Changes to a minibinder against a bacterial DUF4145 domain-containing protein

The target is a DUF4145 domain-containing protein from bacteria.

Target sequence: MPESTFFSAQQLASGLQRIVDDSLKPSSEIAPSRGEPVIYMAMVRGTRGYIEKVSHQINGTYANGWYDACAVMLRRLLETLIIECYEAHGIEKRIKDSDGNYFFLRDLVDVAIKETSWTLGRNVRSALPKLKDIGDKSAHSRRYNAHREDIDKLSREVRDVIQELLVLAKLK

Starting binder sequence: SAERYLELIRRLRRLLKFVKEMEFALEKTIAADPGGQPGARRTLAKIRVAKKKIYAGLRILRRLYREAQ

Computed backbone of the complex, before any changes:
Amino acid sequence: MPESTFFSAQQLASGLQRIVDDSLKPSSEIAPSRGEPVIYMAMVRGTRGYIEKVSHQINGTYANGWYDACAVMLRRLLETLIIECYEAHGIEKRIKDSDGNYFFLRDLVDVAIKETSWTLGRNVRSALPKLKDIGDKSAHSRRYNAHREDIDKLSREVRDVIQELLVLAKLK
Amino acid sequence: SAERYLELIRRLRRLLKFVKEMEFALEKTIAADPGGQPGARRTLAKIRVAKKKIYAGLRILRRLYREAQ
Repeated sequence: MPESTFFSAQQLASGLQRIVDDSLKPSSEIAPSRGEPVIYMAMVRGTRGYIEKVSHQINGTYANGWYDACAVMLRRLLETLIIECYEAHGIEKRIKDSDGNYFFLRDLVDVAIKETSWTLGRNVRSALPKLKDIGDKSAHSRRYNAHREDIDKLSREVRDVIQELLVLAKLK
Repeated sequence: SAERYLELIRRLRRLLKFVKEMEFALEKTIAADPGGQPGARRTLAKIRVAKKKIYAGLRILRRLYREAQ
């Protein structure tokens, strides 16, 4: 193959990379961070289709700087995982109200910590109360609620809790 | 050599995987609050165009790889 053909192929590949990079920037100012994802997808692969999908959303919203959406998706993942734990143990009636609706995250965390059917590790027991209020500050701002720091300061706790809840739910 | 084209193909396949993950995340973000996500909608439109261009680019590189063997 001529060298000019290969050079053109290199330019094609580099151009496509630039198009993707430009597509992910929400503004012309500081580029959004492409740092470590909130959820390592290896942690959730093979568990449940919905869990994988929500985990992708968490990472995608984080990468785009949409921290309110990221916090909402994190709360949904935590709710889902606690419910999976109760269902895997056949005790989900303990987390339903009189109308048959599952509790919201705040109550789910409170009951899961006290649940006699299992013993949560110390790190998870300390982290769950911190996570039940994730994103609450976003309700106070009219234009710009959650910040990157709100997610980052809890990222280790999120990962530890997810890993243990997946094992407890018998999905890992 | 043909191996140089194979390296470019691998690069674009990784890029495509990343773009598909982002597409999925943006779609779910929009579904969760359809009226409140104008930035996500604009980004999703751009990502979908990029995805189509990456597929077209892979087709070109795979053809060049076969011709270089």

The structures and binding outcomes described here are computational predictions, and none has been measured.

The first design makes the change R4L in the binder's first helix, and the result is a large predicted loss. In the starting complex, binder Arg4 forms a salt bridge with target Glu3 and rests against target Phe6. With leucine there, the binder can no longer be placed on the target with confidence. Leucine could lie against an aromatic ring but cannot pair with a carboxylate, so the missing charge is a plausible cause. The starting design remains the incumbent, the best so far and the one on which the next change is made.

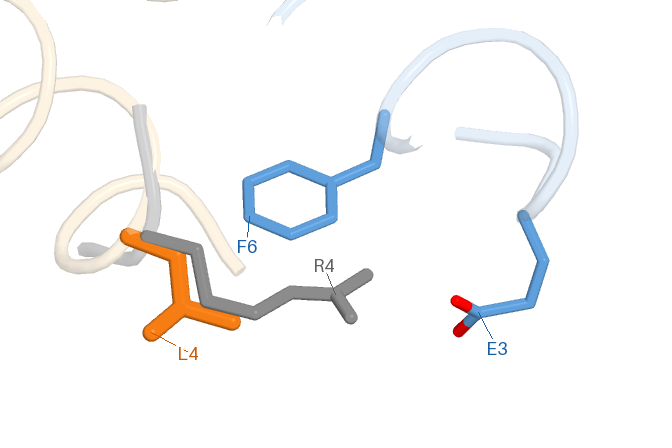
R4L laid onto the earlier pose, with the old side chain in gray, the new one in orange, and target Glu3 and Phe6 in blue. Dashes in these pictures mark polar contacts in a single prediction; the text counts only contacts that most of the models share.

R4V, at the same position, gives a predicted loss. Again no reliable arrangement of the complex emerges. Valine is shorter than leucine and less suited to a helix, yet it costs less, so neither property explains the pattern. What both lack is arginine's ability to pair with target Glu3. Arg4 stays.

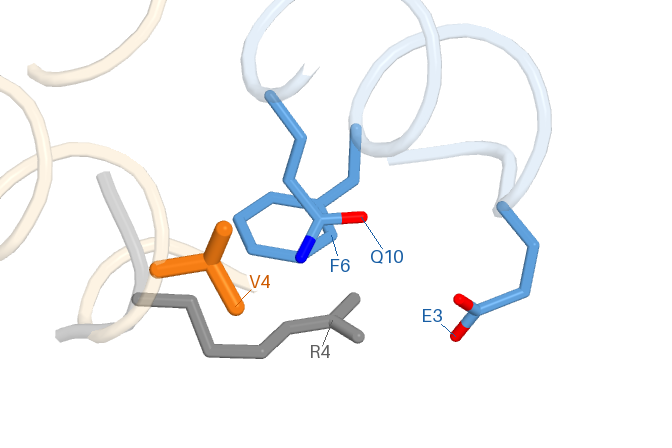
R4V laid onto the earlier pose, beside target Glu3, Phe6 and Gln10.

The change A68R, near the end of the second helix, leaves predicted binding about level. Binder Ala68 lies against target Met1, whereas the arginine only grazes target Thr5. Contacts appear elsewhere: binder Glu21 makes a salt bridge with target Lys53, binder Met22 meets target Ala69, and binder Arg42 hydrogen bonds to the backbone of target Arg142. These bring no net advantage, and the change is not kept.

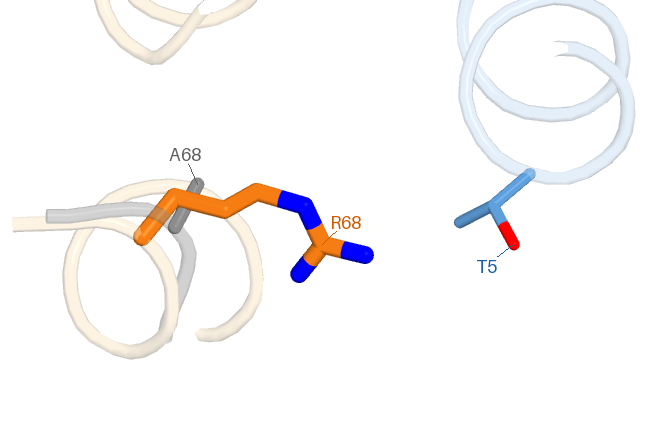
A68R near target Thr5, with the old binder laid onto the new pose.

The next design combines M22L, F24L and K46R and yields a predicted gain. Binder Met22 lies against target Leu24, while the leucine that replaces it sits against target Ala69 and Met73, a nonpolar patch suited to a branched hydrocarbon. Binder position 24 has no persistent contact before or after. At position 46, arginine touches target Ser23 as lysine does, although neighboring binder Ile47 loses its contact with that serine.

The new partners of residue 22 suggest that the binder sits differently on the target. Because the three changes arrive together, none can be credited alone. All three pass into the new incumbent.

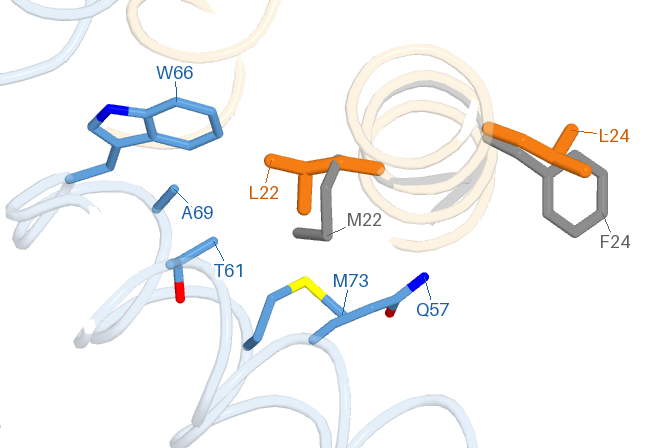
M22L and F24L with target Gln57, Thr61, Trp66, Ala69 and Met73, the old binder laid onto the new pose.

F18E, in the first helix, brings a large predicted loss. The incumbent's Phe18 nestles against target Gln57, Thr61 and Trp66. Glutamate still touches Trp66 and adds a hydrogen bond to target Asn64, but gives up the other two partners. A hydrogen bond probably cannot repay the loss of a broad aromatic surface, particularly when a charged group must shed water to make it.

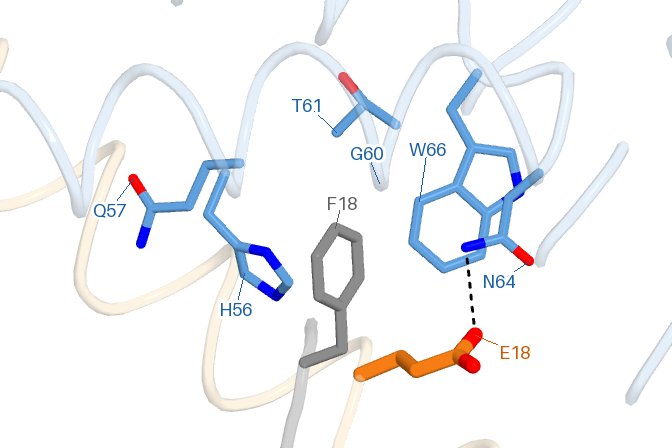
F18E among target His56, Gln57, Gly60, Thr61, Asn64 and Trp66.

With R46M in the second helix, the outcome is a predicted loss. Binder Arg46 lies against target Ser23, and methionine keeps that contact while also reaching target Leu24. In addition, binder Leu8 meets target Ala13 and binder Thr29 meets target Val72. These added contacts do not explain the loss. The positive charge may matter at this position, and the incumbent keeps its arginine.

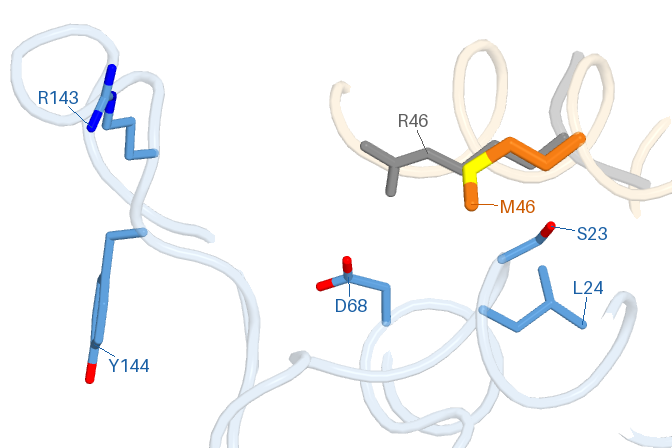
R46M with target Ser23, Leu24, Asp68, Arg143 and Tyr144.

The design carrying F18Q shows a large predicted loss. Of the ring's target partners, Gln57, Thr61 and Trp66, glutamine retains only the tryptophan. New hydrogen bonds, from binder Arg42 to the backbone of target Arg142 and from binder Arg46 to target Asn145, do not compensate. Since glutamine is the neutral counterpart of glutamate, negative charge alone is unlikely to explain the F18E result. Removal of the ring is the common factor.

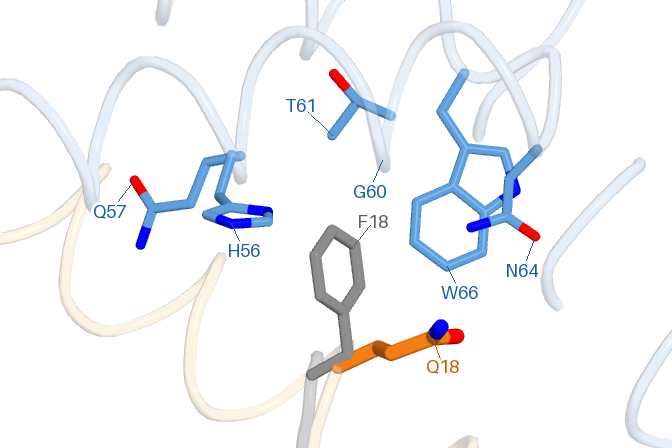
F18Q beside target Gln57, Thr61, Asn64 and Trp66.

Made together, R11Y, G35K and G39Y produce a predicted loss. In the first helix, binder Arg11 only brushes target Ala13 and Ser14, whereas tyrosine lies against target Gln17 and hydrogen bonds to it. Neither glycine, both in the binder's loop, has a lasting target contact. Lys35 gains none, Tyr39 meets target Gly135, and adjacent binder Pro38 picks up target Ala139.

The contacts offer no clear reason for the loss. Glycine permits backbone angles that other residues disfavor, so the loop may be strained, but this design cannot separate the three changes. None is carried forward.

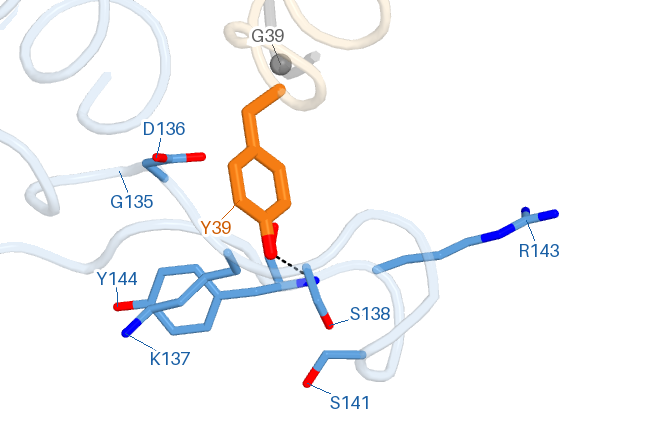
G39Y near target Gly135, Asp136, Lys137, Ser138 and Tyr144.

T43S, early in the second helix, leads to a predicted loss. Binder Thr43 makes only glancing contact with target Leu24, while serine hydrogen bonds to the backbone of target Ala69. Serine keeps threonine's hydroxyl and drops its methyl group. One reading is that a hydroxyl drawn against the target here gives up more in bonds to water than it recovers.

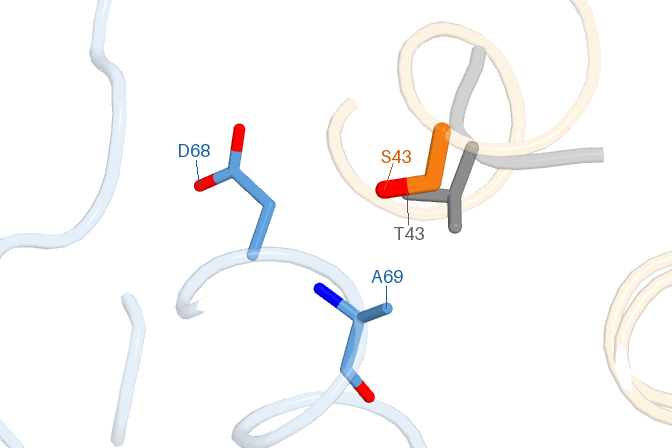
T43S next to target Asp68 and Ala69.

The change G57A, further along the second helix, gives a predicted gain. Binder Gly57 lightly touches target Leu12 and Leu16, and alanine merely skims Leu16. Meanwhile binder Tyr5 loses its hydrogen bond to the backbone of target Phe6 and its contact with target Ala9, and binder Leu12 parts from target Leu16. The contacts therefore do not account for the gain. Alanine favors a helix much more than glycine does, so a steadier second helix is a reasonable inference. This design becomes the incumbent.

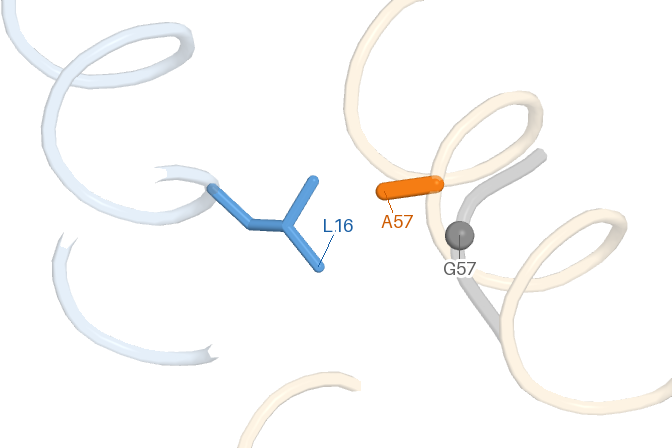
G57A beside target Leu16.

F18E is now made in the binder that carries Ala57, and a large predicted loss follows. Here binder Phe18 is surrounded by target His56, Gln57, Gly60, Thr61 and Trp66. The absence of a side chain at Gly60 plausibly leaves a hollow in the target helix for the ring to fill. With glutamate, the binder's position on the target becomes uncertain, so Ala57 does not appear to make the phenylalanine dispensable.

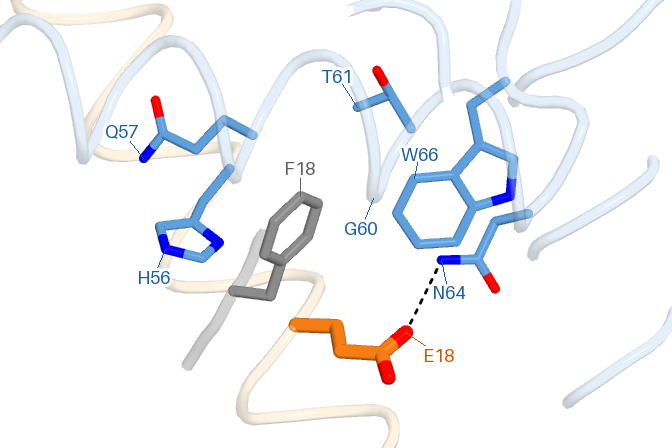
F18E with target His56, Gln57, Gly60, Thr61, Asn64 and Trp66.

T43A delivers a large predicted gain. The incumbent's Thr43 rests on target Ala69, and alanine fits against both Asp68 and Ala69 of the target. The binder shifts as well, losing a backbone hydrogen bond between its Glu21 and target Gln57, and the contact between its Leu22 and target Trp66.

Serine is also smaller than threonine but gives a predicted loss, although in an earlier incumbent, so size alone is an unlikely explanation. Alanine also lacks the hydroxyl and suits a helix better, which may let the two helices approach closely without burying a polar group. Ala43 is kept in the new incumbent.

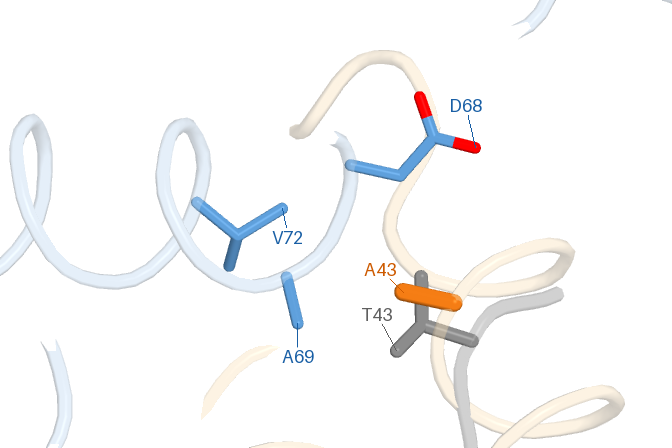
T43A with target Asp68, Ala69 and Val72.

Predicted binding is essentially unchanged by R42N. Binder Arg42 forms a salt bridge with target Asp68 and hydrogen bonds to the backbones of target Ser141 and Tyr144. The shorter, neutral asparagine only just reaches target Asp68, Arg142 and Tyr144. The binder moves, and its Leu8 gains a contact with target Val20. That contact may offset the missing bonds, or those bonds may be worth little in competition with water. The incumbent retains Arg42.

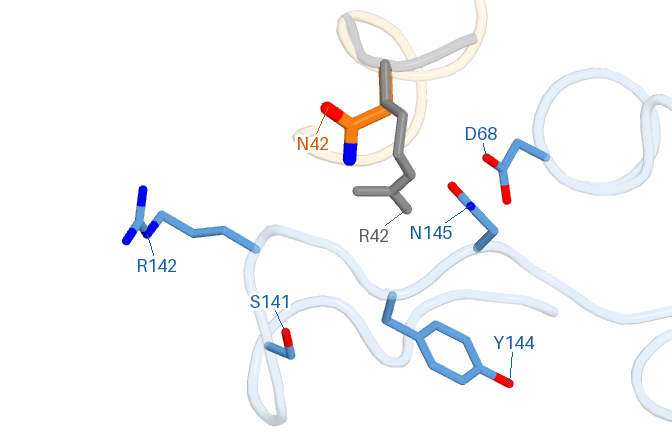
R42N among target Asp68, Ser141, Arg142, Tyr144 and Asn145.

A43L causes a large predicted loss. Where binder Ala43 fits against target Asp68 and Ala69, leucine leaves the complex without a dependable structure. Both residues are nonpolar and both favor helices, which points to bulk as the difficulty. There is probably little room here for more than a methyl group.

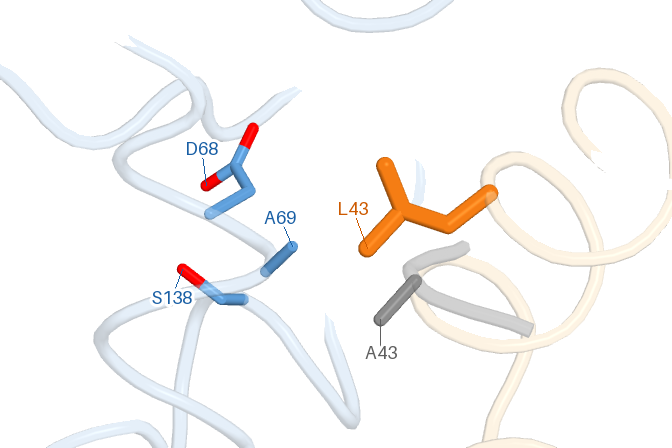
A43L beside target Asp68, Ala69 and Ser138.

For F18I, the result is a large predicted loss. Binder Phe18 contacts target His56, Gln57, Gly60, Thr61 and Trp66, whereas the isoleucine design cannot be positioned with confidence. Taken with glutamate and glutamine, this suggests that nonpolar character is not enough. The site seems to need the reach and flat face of a ring, which a side chain branching close to the backbone cannot supply.

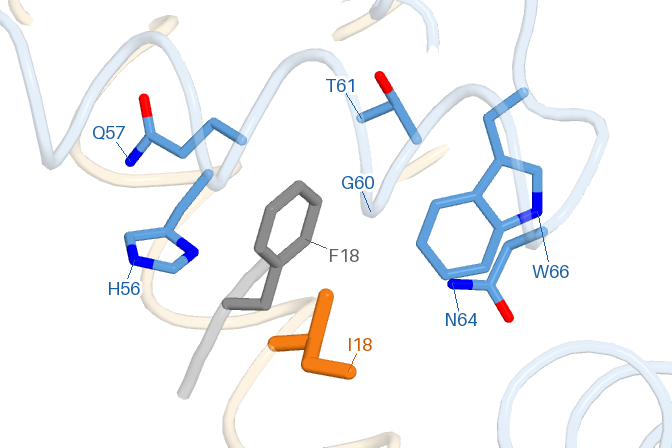
F18I among target His56, Gln57, Gly60, Thr61 and Trp66.

A32V, at the end of the first helix, makes no appreciable predicted difference. Binder Ala32 grazes target Phe104, and valine makes fuller contact with that ring. Binder Tyr5 also meets target Ala13. The extra nonpolar contact may be too peripheral to matter, or may be balanced by valine's poorer fit to a helix. The change is not kept.

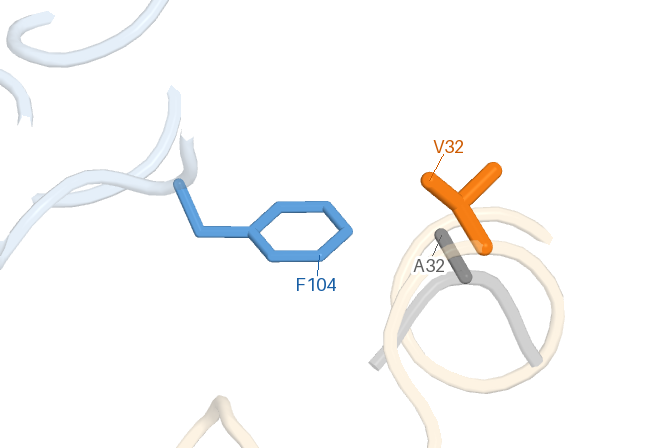
A32V next to target Phe104.

The best design overall is the incumbent established by T43A. It carries M22L, F24L, T43A, K46R and G57A, and shows a large predicted gain over the start, with a confidently modelled interface.

Final binder sequence: SAERYLELIRRLRRLLKFVKELELALEKTIAADPGGQPGARRALARIRVAKKKIYAALRILRRLYREAQ

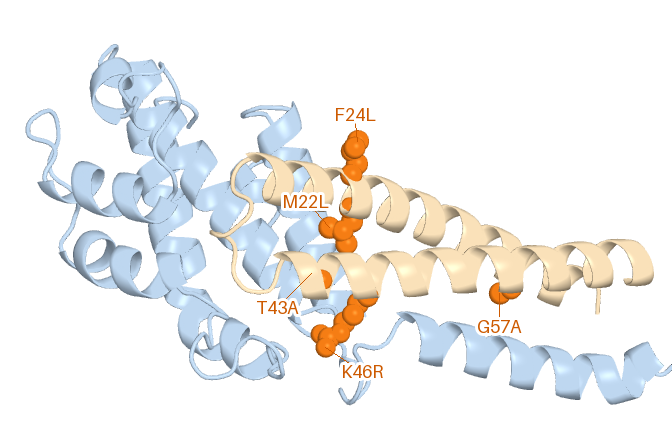
The whole final complex, with the target in pale blue, the binder in pale orange, and the side chains that differ from the start as orange spheres.

Against this target, the predictions most clearly favor phenylalanine at binder position 18 and alanine at position 43. The ring lies among target His56, Gln57, Gly60, Thr61 and Trp66, and the methyl group fits against target Asp68 and Ala69. Nonpolar residues surround them in the final model, although they are not tested singly. Binder Leu15, Val19, Ile47 and Ala50 gather around target Trp66, binder Leu22 and Ala25 meet target Met73, and binder Leu26 and Ala40 meet target Val72. Binder Leu12, Ile54 and Leu61 cover target Val20, Leu24 and Leu16, respectively.

At binder position 46 the predictions favor arginine over methionine, and in the final model it pairs with target Asp68 and hydrogen bonds to target Asn145. Binder Arg42 also pairs with Asp68, but asparagine serves about as well. Alanine is preferred to glycine at position 57, probably for the sake of the helix. Arginine is preferred to leucine or valine at position 4 in the starting design, although that position lies outside the final interface. The predictions argue against polar or aliphatic replacements for Phe18, against a hydroxyl or a bulky side chain at position 43, and against judging a change by its added contacts alone.